The target is the putative peroxiredoxin Bcp from Coxiella burnetii.

Target sequence: MSIEVGQKAPIFTLPTDEGEMLSLDDLKGKKVILYFYPKDDTPGCTKEACGFRDVWSQLSKAGVVVLGISKDSVKAHQSFKQKYNLPFTLLSDKDNTVCEQYGVMVDKNRFGKKYKGIERTTFLIDEEGVISAVWPKVKVDGHVAEVVGRL

Starting minibinder sequence: QYPLLNASYSEEYRNEFRLAARFVERFGRRLTDEEMEEKVLDFIDYLDSIGKQSGLERIAEEYVREYLAEQ

This is the structural model for those sequences.
Amino acid sequence: MSIEVGQKAPIFTLPTDEGEMLSLDDLKGKKVILYFYPKDDTPGCTKEACGFRDVWSQLSKAGVVVLGISKDSVKAHQSFKQKYNLPFTLLSDKDNTVCEQYGVMVDKNRFGKKYKGIERTTFLIDEEGVISAVWPKVKVDGHVAEVVGRL
Amino acid sequence: QYPLLNASYSEEYRNEFRLAARFVERFGRRLTDEEMEEKVLDFIDYLDSIGKQSGLERIAEEYVREYLAEQ
């Protein structure tokens, strides 16, 4: 993991589930929960997303932004968001550029073919765009409460 | 039943998840829910790395066979 607490969060611009581009730089002034997850609509990823949904009123009231990032397409994100009534933004990183910038990719090997997948990771970014907390190798149970407790 | 096998999946990836669920169901009673999810995600990542090509069922079968041989 090349990203540490106290560092400036790498700036990115990615398409949202609505098809519009979102730049992290435009969120200065707000705390941001940026979480990386492997795949839309899998049980663990759904449980994680629903966990953030279930505390959304509290987060929104505090002015906290939640962004979920995966390799899924904009269209897949739209479907995932509609299916589970997710109120926060999902970002599409189809080419893994931002996932690589944040150091959340892990190496895998099957049949001699090397490939990568996303390791579940959450960053808390403060109002100045600085990383204030990192949760690598996230286990979903209890995670959302732990993140909220650090706000 | 295993929670992973009962999940609805996005239409975009439904066939891949269905294939994974069929093979994982055969072996799911030997793994915790967390271990099972990890294996399903590894399988999906593998399928993504080779692209959406013909013969996915054969590829999935070979994947599971190799996995069992590692046990």
């Amino acid at each position: 993991m090349s990203i540490e607490v106290g560092q400036k969060a790498p700036i990115f611009t990615l398409p949202t589930d609505e098809g519009e581009m979102l730049s992290l730089d435009d969120l200065k002034g707000k705390k941001v929960i940026l979480y990386f997850y492997p795949k839309d609509d899998t049980p663990g990823c759904t449980k994680e997303a629903c966990g953030f949904r279930d505390v959304w009123s509290q987060l929104s009231k505090a002015g906290v932004v939640v962004l979920g990032i995966s390799k899924d397409s904009v269209k897949a994100h739209q479907s995932f968001k509609q299916k589970y009534n997710l109120p926060f933004t999902l970002l599409s990183d189809k080419d893994n550029t931002v996932c690589e910038q944040y150091g959340v990719m892990v190496d895998k090997n099957r049949f001699g073919k090397k490939y990568k997948g996303i390791e579940r990771t959450t960053f808390l970014i403060d109002e100045e765009g600085v990383i204030s907390a990192v949760w690598p190798k996230v286990k979903v149970d209890g995670h959302v409460a732990e993140v909220v407790g650090r706000l | 039943q295993y929670p992973l096998l009962n999940a609805s999946y996005s239409e975009e990836y439904r066939n891949e998840f269905r294939l994974a669920a069929r093979f994982v169901e055969r072996f799911g009673r030997r793994l915790t829910d967390e271990e099972m999810e990890e294996k399903v995600l590894d399988f999906i990542d593998y399928l993504d790395s080779i692209g959406k090509q013909s013969g996915l069922e054969r590829i999935a079968e070979e994947y599971v066979r190799e996995y069992l041989a590692e046990q």

None of these binders has been made or tested, and all structures and binding effects are computed predictions.

Which way does binding move with the binder swaps Ser8 to Val, Tyr13 to Gln and Ile44 to Thr? Nowhere; the prediction stays equally poor. Neither the starting design nor this variant can be placed reliably on the target, so there are no contacts to compare. The starting design remains the incumbent, the best so far and the basis for the next variant.

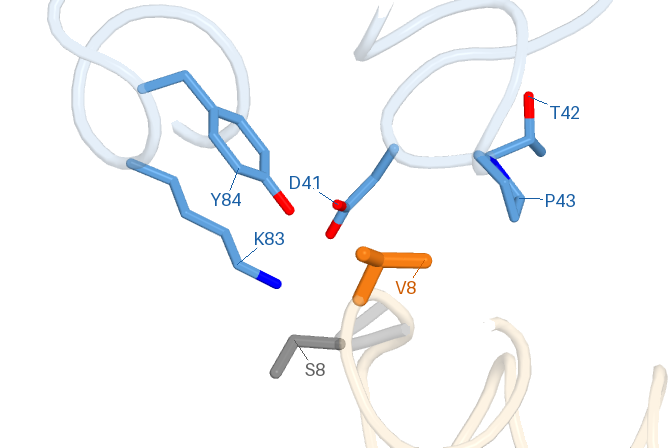
Ser8 to Val near target Asp41, Pro43 and Lys83, with the old side chain gray, the new one orange and target residues blue. In every panel, a dashed line is a polar contact in that particular model; the text counts only contacts that most of the models share.

How would you describe the impact of Glu34 to Gln, Asp42 to Trp, Tyr63 to Trp and Glu66 to Met? Negligible, by prediction. Trading acids in helices 2 and 3 for neutral side chains and adding aromatic bulk still yields no credible binding mode. The incumbent stays.

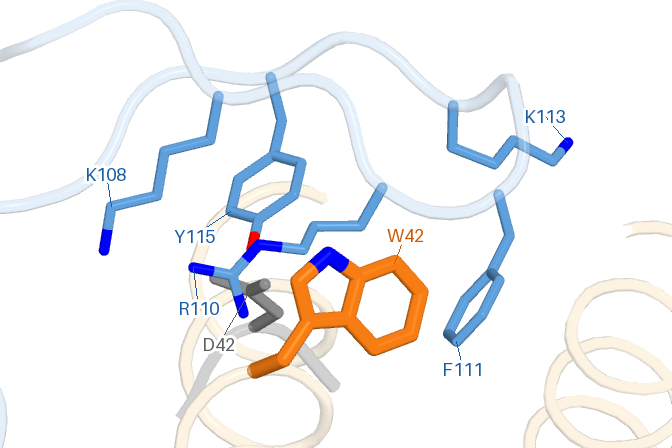
Asp42 to Trp, with target Lys108, Arg110 and Tyr115.

True or false: Ser49 to Ala with Glu66 to Asp would favor binding? True, as predicted, and this variant becomes the incumbent. The binder now has a defined position. Ala49, in helix 2, rests against target Lys113 and Tyr115 and makes a backbone hydrogen bond to that lysine. Asp66, in helix 3, forms a salt bridge with target Arg110 and touches target Phe111. Alanine may steady the helix, and the shorter acid may meet the arginine well, but their contributions cannot be separated.

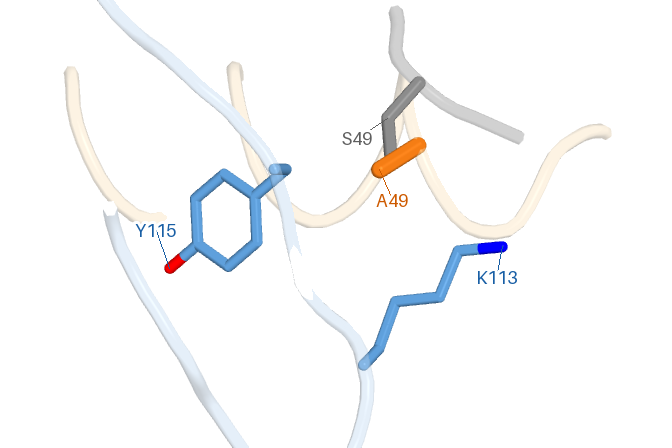
Ser49 to Ala, with target Lys113 and Tyr115.

Is Asp42 to Glu with Tyr63 to Met affinity-enhancing, affinity-reducing or neutral? Affinity-reducing in the prediction, so both swaps are dropped. In the incumbent, Asp42 forms salt bridges with target Lys108 and Arg110 and a hydrogen bond with target Tyr115, while binder Tyr63 lies against the same arginine. The variant has no reliable placement. Glutamate keeps the charge but may be too long for this network, or the missing ring at 63 may be responsible.

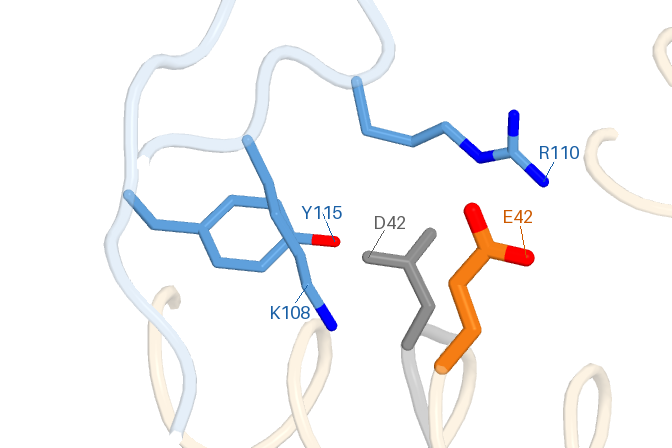
Asp42 to Glu, with target Lys108, Arg110 and Tyr115.

Good or bad for binding: Pro3 to Glu, Asn15 to Glu and Tyr63 to Phe? Good, by prediction, and all three carry forward. Pro3 has no lasting contact, whereas Glu3 touches target Pro43 and pairs with target Lys47. Phe63 keeps a ring against target Arg110 and also reaches target Phe111, suggesting that the tyrosine hydroxyl is dispensable. Binder position 15 stays out of contact. Either the new charge pair or the aromatic packing could explain the gain.

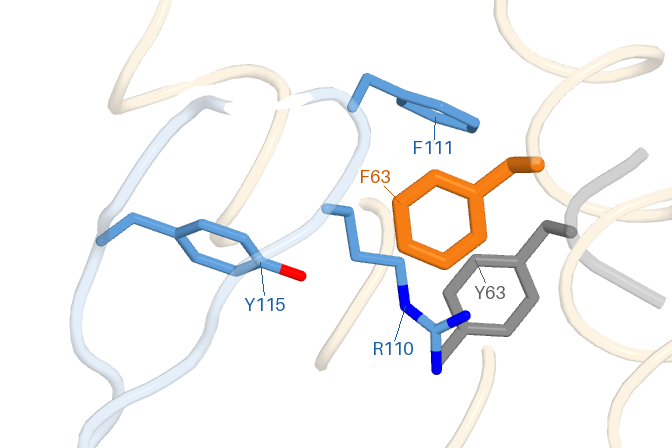
Tyr63 to Phe, with target Arg110, Phe111 and Tyr115.

Does combining Tyr13 to His, Leu41 to Ser and Asp42 to Phe raise binding? It doesn't; predicted binding falls sharply, and the incumbent stays. Before the swaps, Tyr13 touches target Lys39, Leu41 covers target Pro38 and Lys39, and Asp42 bridges target Lys108 and Arg110. Afterward no convincing complex emerges, plausibly because a nonpolar contact and a well-placed charge disappear together.

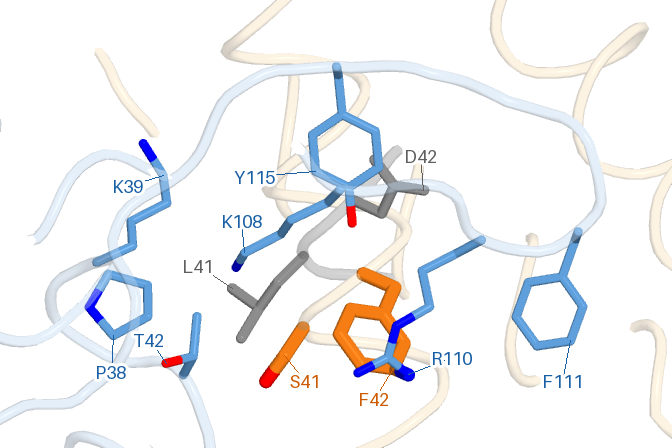
Asp42 to Phe and Leu41 to Ser, with target Pro38, Lys39, Lys108 and Arg110.

Which way does binding move with Glu11 to Arg, Ala20 to Val, Asp45 to Glu and Ile50 to Leu? Nowhere much; the prediction is about flat, and the swaps are not kept. Glu45 retains the salt bridge to target Lys108 but leaves target Tyr115, and Leu50 touches target Lys113 as isoleucine does. Binder positions 11 and 20 make no lasting contact. The binder shifts, with its Ser8 replacing Glu3, Leu4 and Ala7 against target Pro43, so gains and losses may cancel.

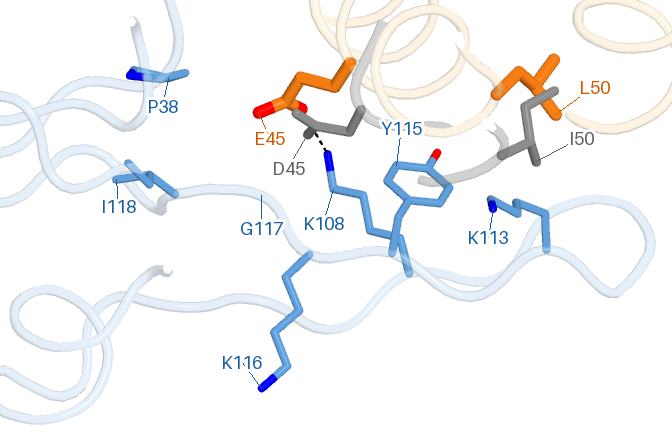
Asp45 to Glu and Ile50 to Leu, with target Lys108, Lys113 and Tyr115.

How would you describe the impact of Asp45 to Glu with Asp66 to Ser? Negative, as computed, so the incumbent holds. Glu45 keeps the contacts with target Lys108 and Tyr115 and adds target Gly117. Ser66 still touches target Phe111 but offers target Arg110 a hydrogen bond in place of a salt bridge. The lost charge is a plausible cause, though it is not tested alone, and binder Leu4 also leaves target Pro43.

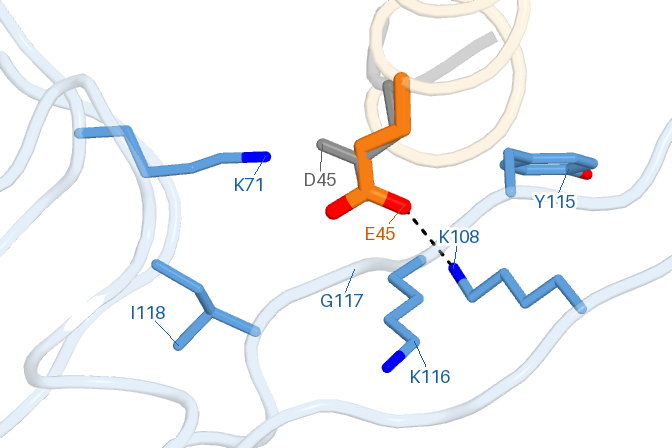
Asp45 to Glu, with target Lys108, Tyr115 and Gly117.

True or false: Glu11 to Arg with Glu16 to Gln would favor binding? False; predicted binding is about the same, and the incumbent stays. Binder position 11 remains out of contact, while Gln16 gains a hydrogen bond to target Lys39. Binder Tyr9 and Tyr13 reach target Asp41, but binder Ala7 leaves target Pro43 and binder Glu62 leaves target Phe111. A new hydrogen bond need not bring a net gain.

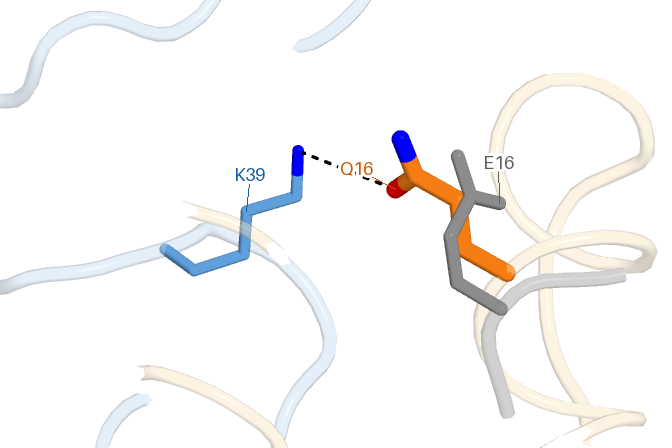
Glu16 to Gln, with target Lys39.

Is the variant with Glu11 to Arg, Asp45 to Glu and Ile50 to Leu affinity-enhancing, affinity-reducing or neutral? Strongly affinity-reducing in the prediction, and it is discarded. The incumbent's Asp45 pairs with target Lys108 and its Ile50 touches target Lys113, but the variant cannot be positioned with confidence. The same swaps plus Ala20 to Val are roughly neutral, although binder position 20 has no lasting partner on the target. The contacts do not explain the difference.

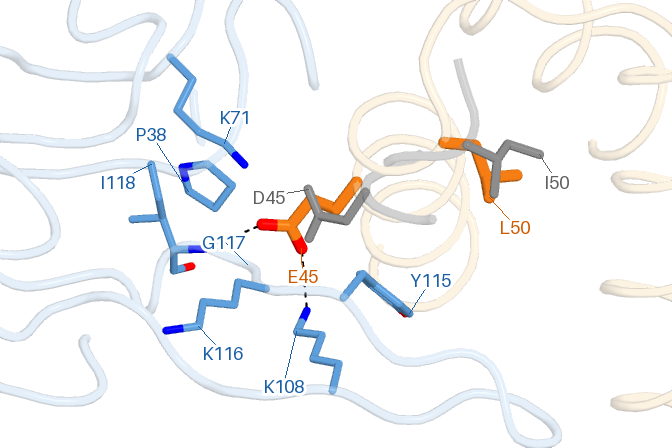
Asp45 to Glu and Ile50 to Leu, with target Lys108, Tyr115 and Ile118.

Good or bad for binding: Glu11 to Arg, Glu16 to Gln, Ala20 to Val and Asp45 to Glu? Good, as modelled, and this is the new incumbent. Glu45 meets target Lys108 and Tyr115 just as aspartate does, and the other swapped residues make no lasting contact. The changes lie elsewhere: binder Tyr9 touches target Asp41, binder Ser10 bonds to it backbone to backbone, and binder Glu12 pairs with target Lys39. Meanwhile, binder Glu3 and Ala7 leave target Pro43. The swaps may act indirectly, by reseating helix 1 and the loop before it.

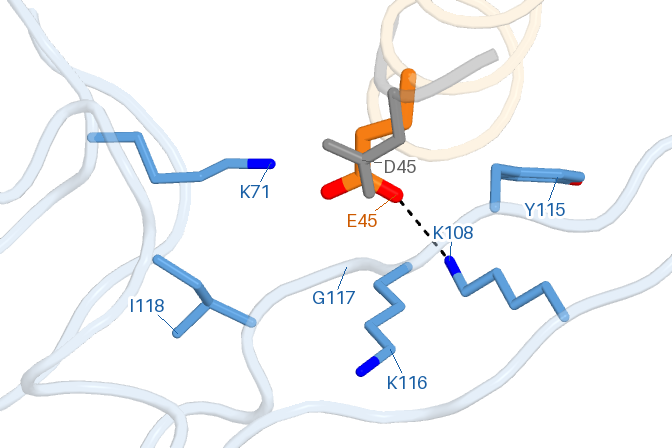
Asp45 to Glu, with target Lys108, Tyr115 and Lys116.

Does combining Ile50 to Leu, Gln53 to Glu and Arg65 to Lys raise binding? It doesn't; it lowers predicted binding, and none is kept. Leu50 loses the isoleucine's contact with target Lys113, while binder positions 53 and 65 stay out of contact. The binder shifts, drawing its Tyr9 off target Asp41 and Thr42 and bringing its Glu12 near that aspartate. Lost packing and repulsion between the acids may both contribute.

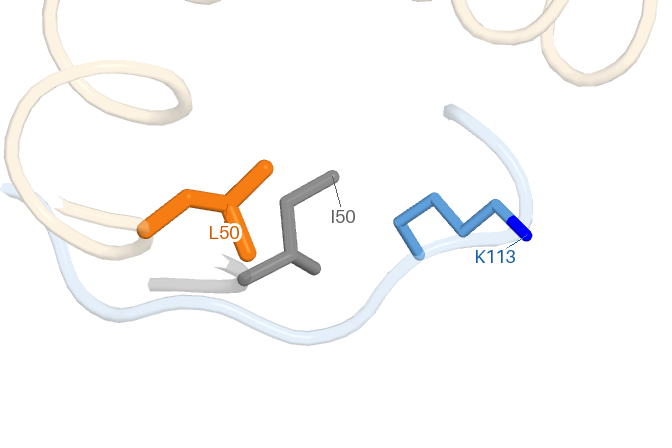
Ile50 to Leu, with target Lys113.

Which way does binding move with Ser10 to His, Asp42 to Phe, Tyr46 to Leu and Ala49 to Tyr? Steeply downward in the prediction, so the incumbent stands. Its Ser10 hydrogen-bonds to target Asp41, and its Asp42 bridges target Lys108 and Arg110. Its Tyr46 nestles among target Arg110, Phe111, Lys113 and Tyr115, with Ala49 close alongside. The variant finds no dependable fit. Removing the acid, losing the broad ring or crowding the small positions could each be to blame.

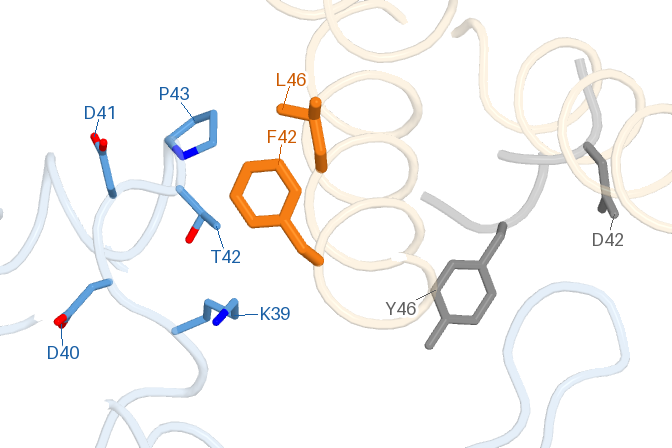
Asp42 to Phe and Tyr46 to Leu, with the old binder laid onto the new pose, near target Lys39, Asp41 and Pro43.

How would you describe the impact of Phe63 to Glu with Glu70 to Asp? Strongly negative, by prediction, and both are dropped. In the incumbent, Phe63 lies against target Arg110 and Glu70 forms a salt bridge with it. The variant has no trustworthy placement despite offering more negative charge. The arginine may need an aromatic face beside it, or Asp70 may be too short to reach.

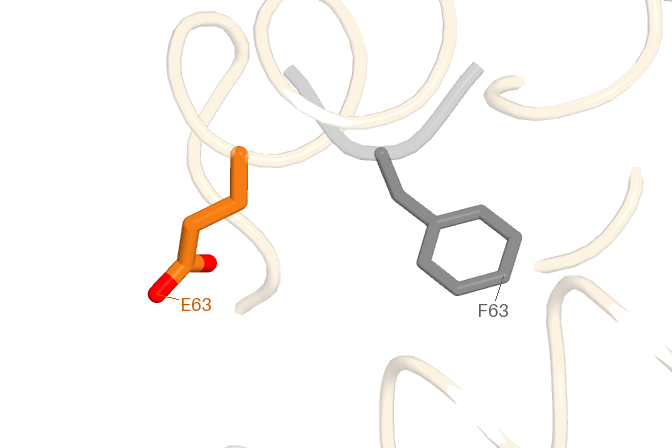
Phe63 to Glu, with the old binder laid onto the new pose and no target residue close enough to draw.

True or false: Lys39 to Ala with Ile50 to Leu, both on the binder, would favor binding? True, as computed, and both carry forward. The binder's Lys39 sits close to target Arg110, and alanine removes that meeting of positive charges without making a lasting contact itself. Leu50 keeps the contact with target Lys113, and binder Tyr67 now reaches target Arg110. Relief of repulsion is the likelier explanation, since earlier variants containing Leu50 bring no gain, but neither swap is isolated.

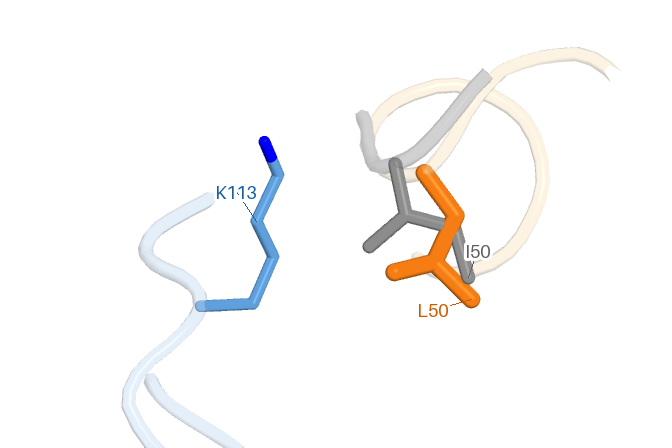
Ile50 to Leu, with target Lys113.

Is Tyr9 to Ser with Tyr13 to Asp affinity-enhancing, affinity-reducing or neutral? Probably affinity-reducing, though the prediction leaves some doubt, and the incumbent stays. Tyr9 spreads over target Asp41, Thr42, Pro43 and Thr46, and Tyr13 covers target Thr42 and Pro43. Ser9 instead hydrogen-bonds to target Asp41 and Lys83, while Asp13 only grazes target Lys39 and Thr42. The small polar groups seem not to make up for the lost rings.

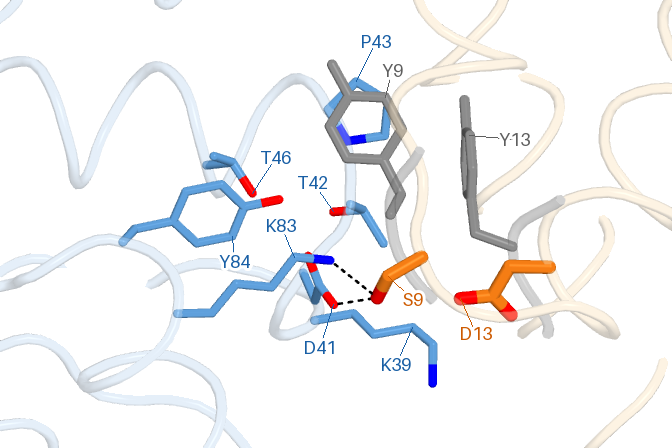
Tyr9 to Ser and Tyr13 to Asp, with target Asp41, Thr42, Pro43 and Lys83.

Good or bad for binding: Ala7 to Pro with Gly55 to Asp? Neither; predicted binding hardly changes, and the swaps are not kept. Both lie in binder loops. Ala7 only brushes target Lys83, and Pro7, Gly55 and Asp55 have no lasting contact, which may explain the indifference. New hydrogen bonds from binder Asn6 and Ser8 to target Tyr84 bring no evident benefit.

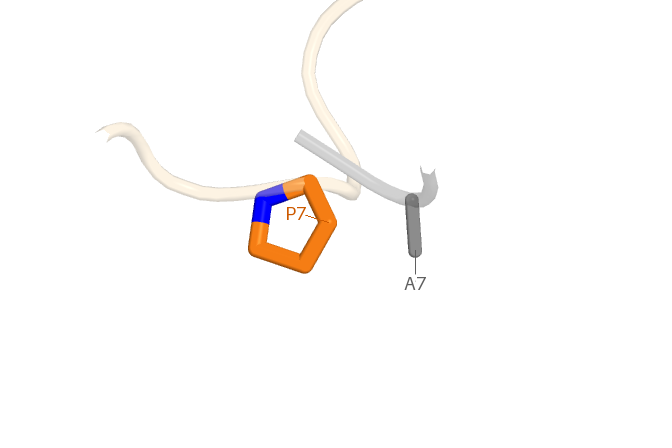
Ala7 to Pro, with no target residue close enough to draw.

The best design overall is the incumbent formed by adding Lys39 to Ala and Ile50 to Leu. It also carries Glu3, Arg11, Glu15, Gln16, Val20, Glu45, Ala49, Phe63 and Asp66 from earlier variants. It is predicted to bind far better than the start, with moderate confidence in the modelled interface.

Final binder sequence: QYELLNASYSREYREQFRLVARFVERFGRRLTDEEMEEAVLDFIEYLDALGKQSGLERIAEEFVRDYLAEQ

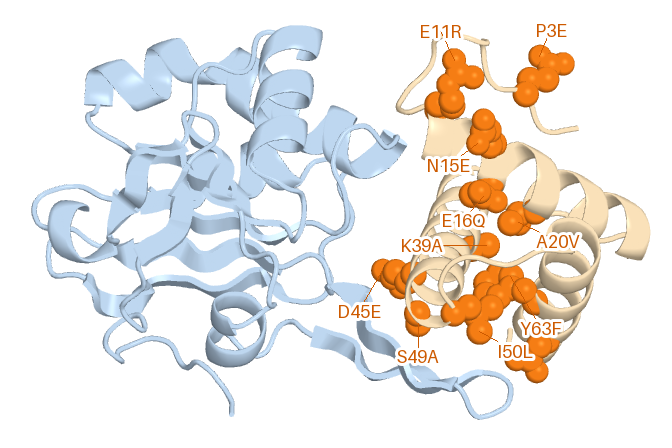
The whole final complex, with the target pale blue, the binder pale orange and side chains that differ from the start as orange spheres.

The predictions favor a binder that meets this target's basic side chains with well-placed acids. Binder Asp42 and Glu45 serve target Lys108, while binder Asp42, Asp66 and Glu70 surround target Arg110. Further salt bridges join binder Glu12 to target Lys39, binder Glu37 to target Arg120, and binder Glu34 and Glu38 to target Lys139.

They also favor aromatic rings at binder positions 46, 63 and 67 around target Arg110, with a small residue at 49 and an aliphatic one at 50 against target Lys113. Along the target loop from Pro38 to Pro43, the favored arrangement uses binder Tyr9, Tyr13 and Leu41 for packing and the backbone of Ser10 for hydrogen bonding.

The predictions argue against a positive charge at binder position 39, removing the acid at 66, and trading interface rings for smaller or charged side chains. Every variant that replaces binder Asp42, even with glutamate, lacks a reliable placement. Because the swaps come in groups, these preferences are inferences, but together they favor acids of suitable reach supported by aromatic packing.